The target is an RNase H type-1 domain-containing protein from Candidatus Levybacteria. Its site spans helices and loops, with a leucine and a tryptophan flanked by asparagines and lysines. The binder is a helical miniprotein of 79 residues. All structures and binding effects described here are computed, and none has been measured.

Target sequence: MENSKTFMIYADGGARGNPGPAAYGFVIYDEQGSKVYEEGSAMGNATNNVAEYSAVVAALKYLVSSIQYPVSSIKFILDSKLVTEQLSGNWKIKNENLRNLYFTIKELEQKIGAKFIYSAVPREQNQEADRLVNAALDANLVEGS

Starting binder: DAHTRLMEAIAQFFDQYRRRTASIPDLIDDAEVFIDEAKDLIAKMKAAGGSGRDRRYIRRLRVQLRRLRRAHRRLKRQQ

At the start, the binder's first two helices cover target Leu82 and Trp91. The second helix also sets acidic side chains against target Asn49 on one side and Lys92 and Lys94 on the other.

Are P25V, D26S and D30Y together expected to increase the binder's affinity for the target? No; a large decrease is expected. Binder Pro25 only grazes the target, but Asp26 hydrogen-bonds to target Thr47 and the backbone of Asn48 and Asn49, and binder Asp30 bonds to Asn49. A short serine and a bulky tyrosine may disrupt this network, though the variant cannot be placed reliably.

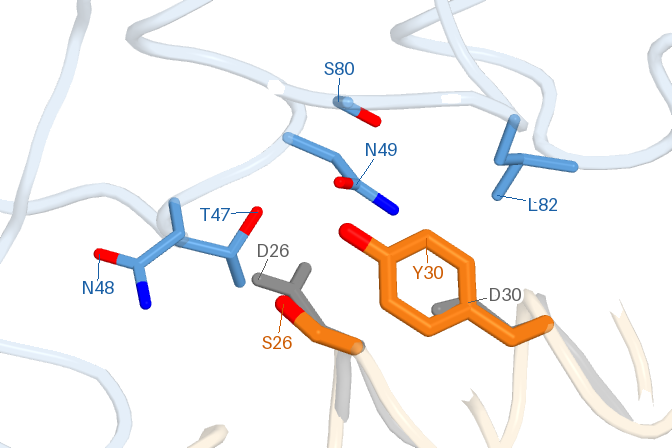
D30Y and D26S, overlaid on the earlier pose near target Thr47, Asn49 and Leu82, with old side chains gray, new ones orange and target residues blue. Throughout, dashed lines are the polar contacts of just the one model drawn; only those that persist from model to model count as bonds in the text.

Does P25E compromise predicted binding relative to the running best, still the starting design? No, it's an improvement, and it is kept. Near the start of the second helix, proline only brushes target Asn18 and Pro19, whereas glutamate rests against Thr47. Binder Gln12 also gains hydrogen bonds to the backbone of target Asp79 and Lys81, suggesting that the whole binder settles better.

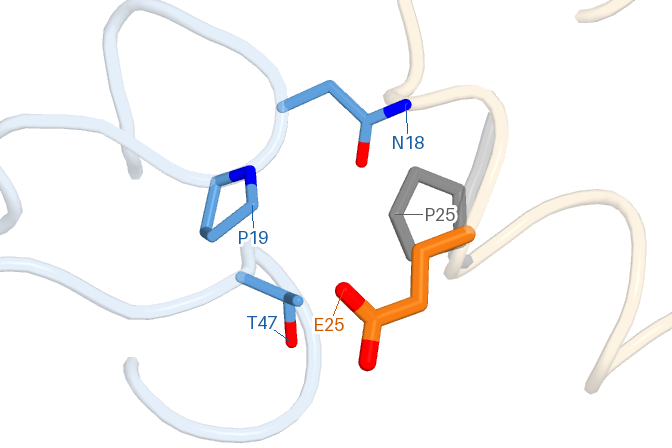
P25E beside target Asn18, Pro19 and Thr47.

True or false: compared with the running best, Q12F, E25D and E37I change predicted binding very little. False; it deteriorates sharply, and no dependable pose emerges. Phenylalanine cannot reproduce binder Gln12's side-chain hydrogen bonds. Likewise, binder Glu37 lies against target Trp91 and bonds to the Lys92 backbone, which an isoleucine side chain cannot do. Either loss, or the shorter reach of binder Asp25, could be responsible.

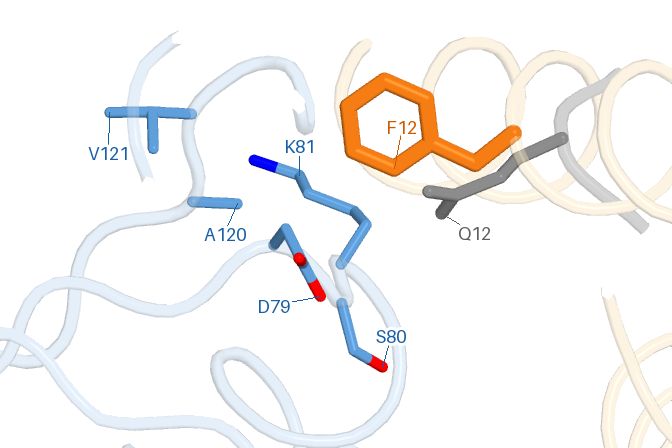
Q12F near target Asp79, Ser80 and Lys81.

Can you tell whether T21S improves or worsens modelled binding? Neither; it looks neutral and is not adopted. In the loop after the binder's first helix, threonine and serine both just skim target Asn48, so the missing methyl group seems unimportant.

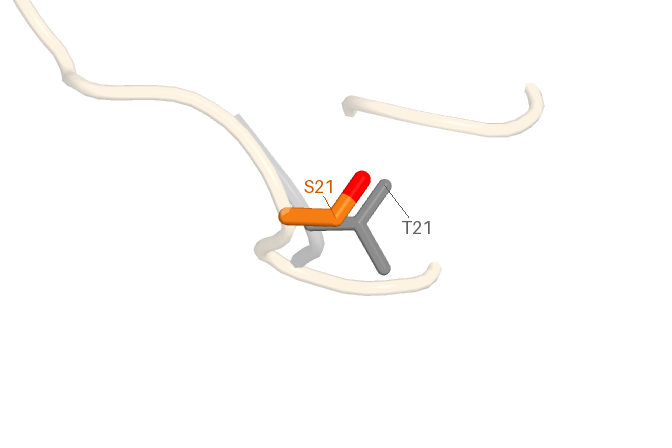
T21S, with no target residue near enough to be drawn.

Are S23N, D26T and D36K expected to increase affinity? No; a steep drop is expected, with no trustworthy bound arrangement. In the running best, binder Ser23 leans on target Asn18, binder Asp26 holds its hydrogen-bond network, and binder Asp36 forms a salt bridge with target Lys94. Threonine may fit that network poorly, and the new lysine may repel Lys94.

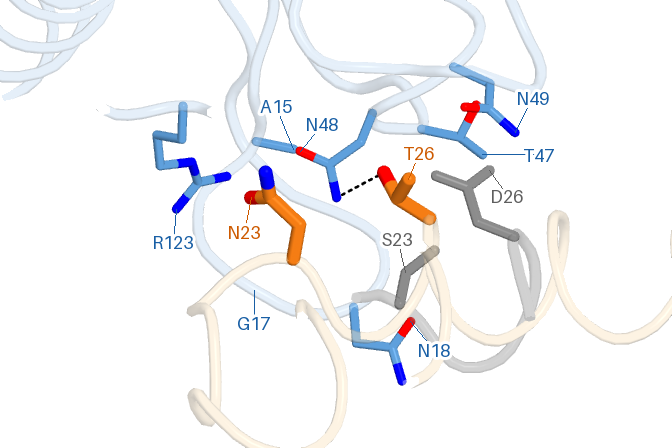
D26T and S23N near target Asn18, Thr47, Asn48 and Asn49.

Do A22M and M45L compromise predicted binding? No, the variant matches the running best, which stays. In the binder's loop, Ala22 grazes target Asn48, and methionine adds only glancing contact with Asn18 and Asn49. Binder position 45 has no lasting contact with the target either way.

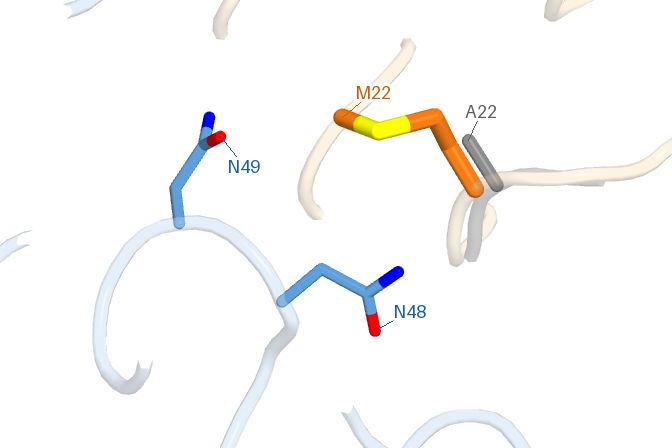
A22M beside target Asn48 and Asn49.

True or false: A9D, Q12K and D36E leave computed binding nearly unchanged. False; it becomes far worse, and the pose is uncertain. Binder Ala9 nestles against target Lys81 and Trp91, where a charged aspartate may be hard to accommodate. The other substitutions could disturb binder Gln12's hydrogen bonds and the salt bridge to target Lys94.

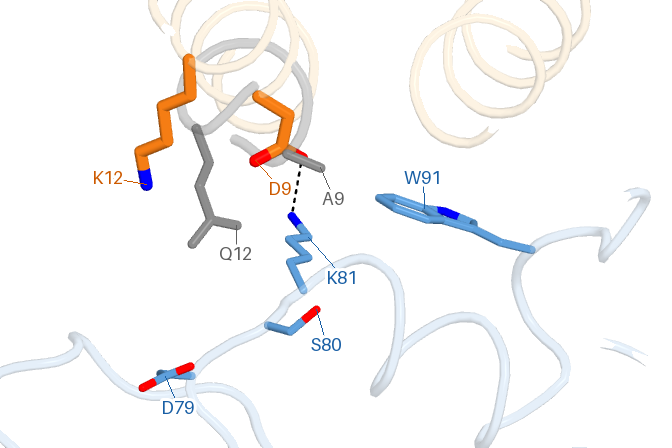
A9D and Q12K near target Asp79, Lys81 and Trp91.

Do D30E and D36K improve or worsen predicted binding? They worsen it. Binder Glu30 keeps the aspartate's hydrogen bond to target Asn49 and its contact with Leu82. Binder Lys36, however, gives up the salt bridge to target Lys94 and lies against Lys92. Binder Asp40 loses its bridge to Lys92, and binder Val33 parts from Lys94. The charge reversal is the likelier cause, though it is not tested alone.

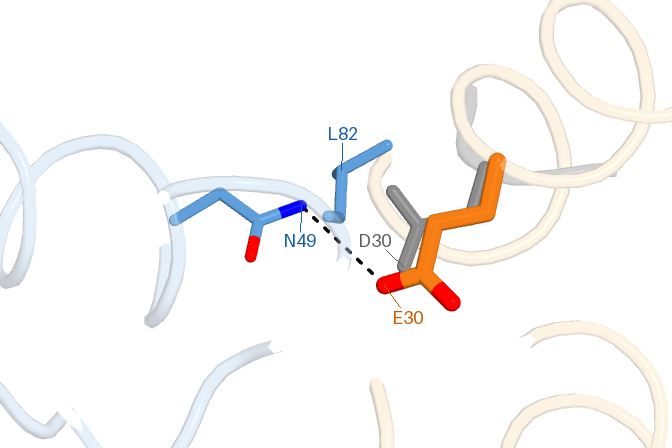
D30E beside target Asn49 and Leu82.

Should we expect I24V and E37D to raise affinity? No; a large decrease is predicted. Binder position 24 remains in faint contact with target Asn18. Binder Asp37 hydrogen-bonds to target Trp91, but lacks glutamate's packing against that ring and its bond to the Lys92 backbone. Although binder Val33 gains contact with Trp91, Leu6 loses it, and binder Arg5 and Ala9 no longer pack against target Lys81. The shorter acid may be shifting the interface.

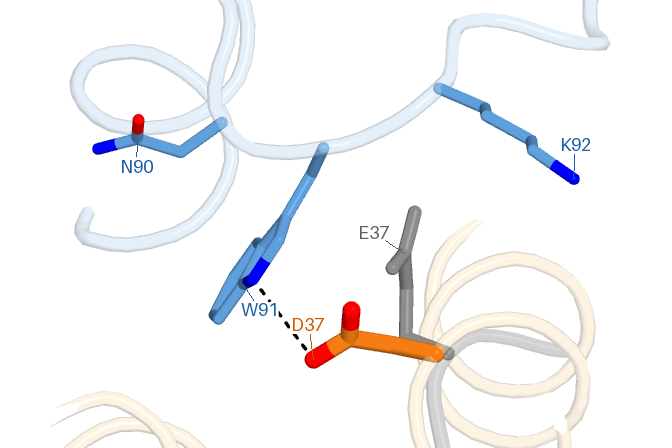
E37D near target Asn90, Trp91 and Lys92.

Do S23F, E25Y and D40W compromise modelled binding? Yes, severely, leaving no credible pose. Large aromatic rings may crowd the places where binder Ser23 meets target Asn18 and binder Glu25 meets target Thr47. Tryptophan also cannot replace binder Asp40 in its salt bridge with target Lys92.

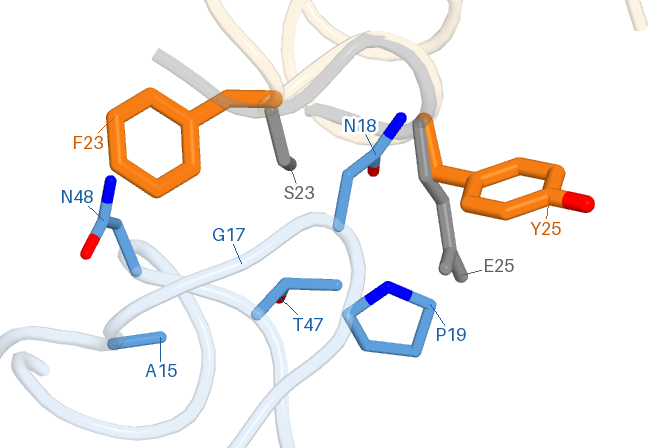
S23F and E25Y near target Asn18, Pro19 and Thr47.

True or false: V33W and F34L make little difference to predicted binding. False; it deteriorates greatly. Binder Val33 sits against target Leu82 and Lys94, and binder Phe34 against Leu82 and Trp91. Tryptophan may be too large for the valine's space, but without a reliable pose that remains a guess.

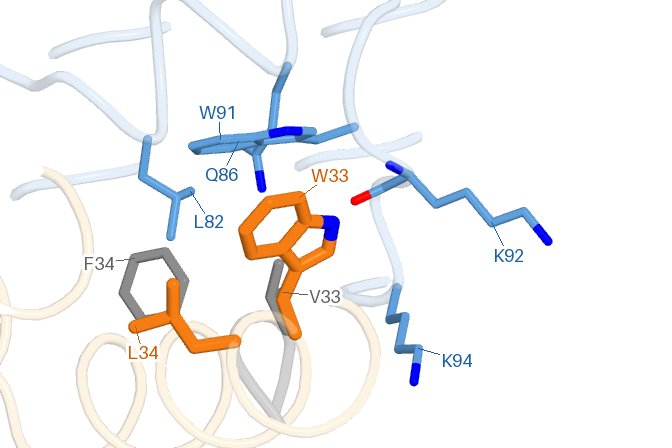
V33W and F34L near target Leu82, Trp91 and Lys94.

Can you tell whether S23D, E25S and V33T improve or worsen computed binding? They worsen it. Binder Asp23 keeps its contact with target Asn18, adds a backbone hydrogen bond to it and reaches Thr47. But binder Ser25 scarcely reaches Thr47, and the more polar Thr33 only brushes target Leu82 and Lys94. The lost packing appears to outweigh the gains.

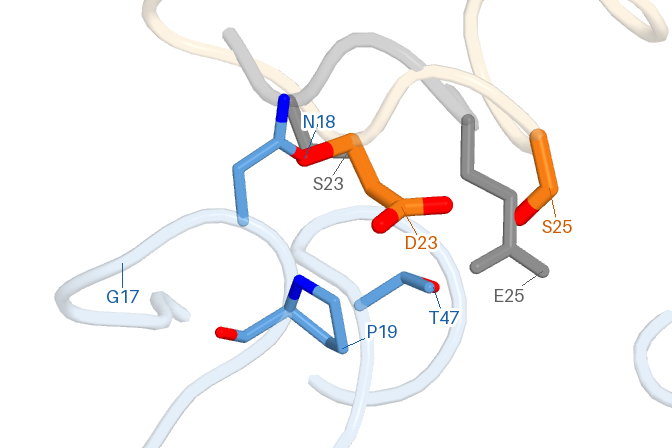
S23D and E25S beside target Asn18, Pro19 and Thr47.

Are T21S, A22M and I24L expected to increase affinity? Yes, an increase is expected, and all three are carried forward. Where contact was faint, the backbones of binder Ser21 and Leu24 now hydrogen-bond to target Asn48 and Asn18, respectively, while binder Met22 stays peripheral. Since T21S and A22M appeared earlier in neutral variants, I24L or the combination may be repositioning the loop.

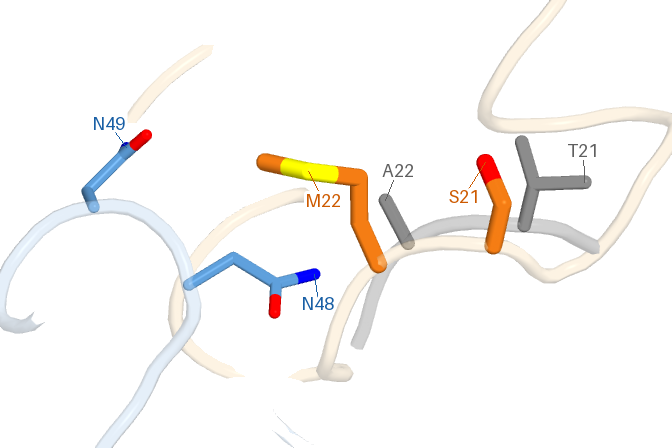
A22M and T21S near target Asn48 and Asn49.

Do L6W and F34L compromise predicted binding relative to this new running best? No, they improve it, and both are kept. Binder Trp6 lies against target Trp91 as leucine did, and binder Leu34 keeps phenylalanine's contacts with Leu82 and Trp91. Binder Glu8 gains a salt bridge to target Lys81 and binder Arg5 packs against target Glu85, though binder Leu24 loses its hydrogen bond. Leucine thus seems acceptable at position 34, which points to V33W as the earlier problem.

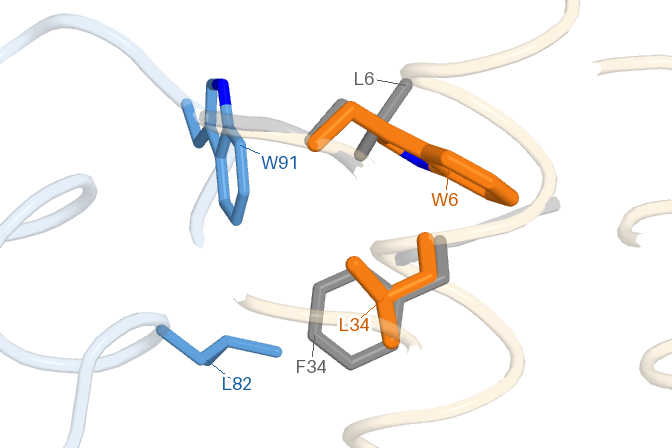
F34L and L6W beside target Leu82 and Trp91.

True or false: Q12K, D36N and D40P hardly alter modelled binding. False; it falls steeply, and no convincing complex forms. The variant replaces hydrogen-bonding Gln12 and removes the binder's charged partners for target Lys94 and Lys92. Proline may also distort the second helix.

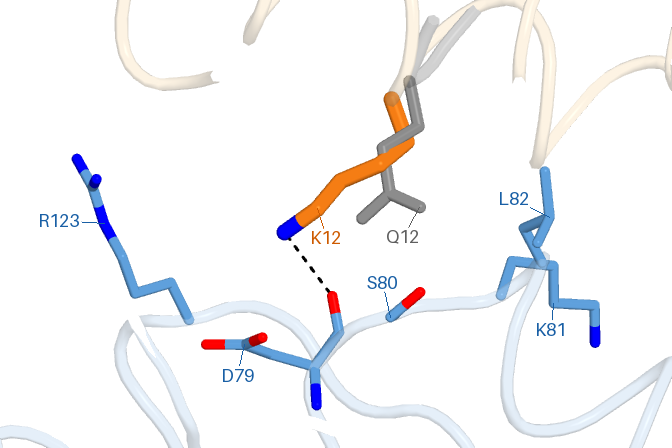
Q12K near target Asp79, Ser80 and Lys81.

Do H3F, W6L and Q78E improve or worsen predicted binding? They improve it, and this variant becomes the running best. Binder position 6 returns to leucine and still touches target Trp91. Binder positions 3 and 78, in the first and third helices, make no steady target contact before or after, and binder Met22 loses packing against target Asn48. The contacts do not explain this gain.

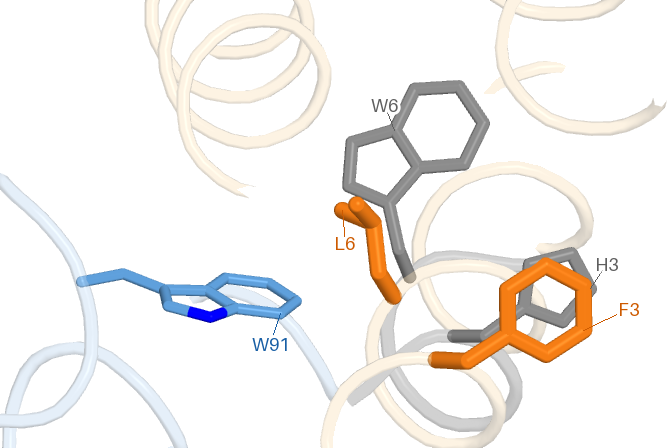
W6L and H3F, shown with target Trp91.

Are R5K, D26I and D30E expected to increase affinity? No; a large decrease is expected, and the binder's placement becomes unreliable. Binder Arg5 rests against target Lys81 and forms a salt bridge with Glu85, and lysine at least keeps its charge. Binder Glu30 preserved the aspartate's contacts earlier. Suspicion therefore falls mostly on Ile26, whose side chain cannot hydrogen-bond to target Thr47, Asn48 or Asn49.

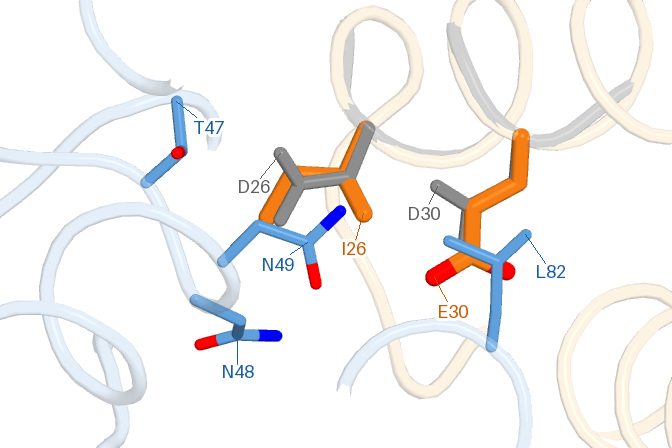
D26I and D30E, overlaid on the earlier pose near target Thr47, Asn48, Asn49 and Leu82.

Do S21N, L24I and E37L compromise predicted binding? Yes, greatly. Binder Asn21 gains a backbone hydrogen bond to target Asn48, but Ile24 lacks the one to target Asn18 that Leu24 has regained in the running best. Binder Leu37 still touches target Trp91 but loses the bond to Lys92. Binder Leu34 also slips off target Leu82 and Trp91, and binder Asp29 off target Asn95, suggesting that packing alone is not enough at position 37.

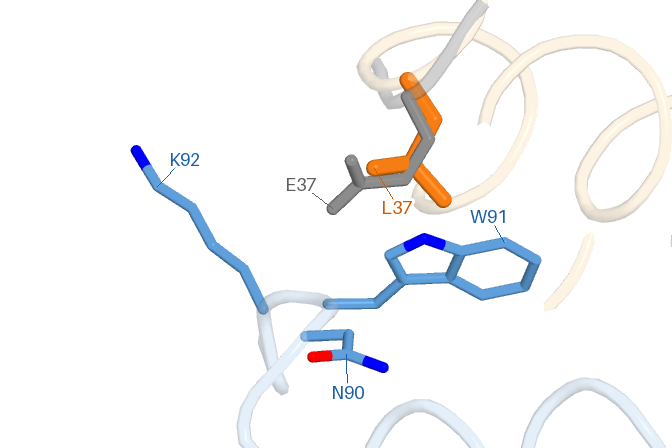
E37L beside target Asn90, Trp91 and Lys92.

The best design overall carries H3F, T21S, A22M, I24L, P25E, F34L and Q78E. It is predicted to bind far better than the start, through a confidently modelled interface.

Its sequence is: DAFTRLMEAIAQFFDQYRRRSMSLEDLIDDAEVLIDEAKDLIAKMKAAGGSGRDRRYIRRLRVQLRRLRRAHRRLKREQ

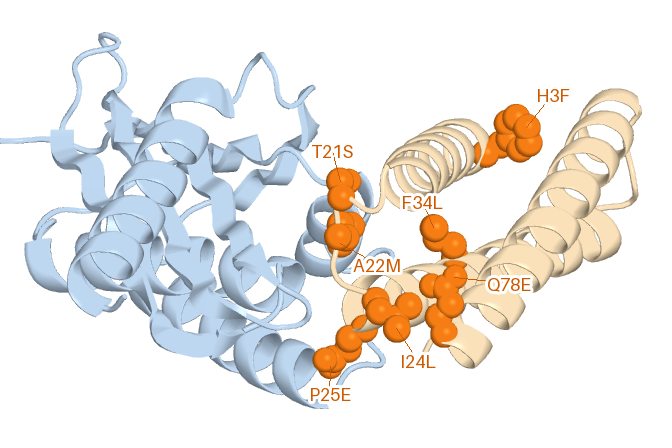
The final complex, with the target pale blue, the binder pale orange and the side chains that differ from the start as orange spheres.

For this target, the predictions favor compact nonpolar side chains over target Leu82 and Trp91, supplied by binder Leu6, Ala9, Val33 and Leu34. Around them, they favor polar side chains of suitable length to reach the target's backbone: binder Gln12, Asp26 and Glu37. Binder Asp29 and Asp30 add hydrogen bonds to target Asn95 and Asn49, while binder Glu25 packs against target Thr47 and the Leu24 backbone meets target Asn18. Complementary charges complete the interface, with binder Arg5, Glu8, Asp36 and Asp40 facing target Glu85, Lys81, Lys94 and Lys92, respectively.

What to avoid is less certain, because every unfavorable variant combines substitutions. Still, the predictions argue against replacing binder Gln12 or Asp26, shortening Glu37 or making it nonpolar, putting a bulky or polar residue at position 33, and removing or reversing the negative charges that face the target's lysines.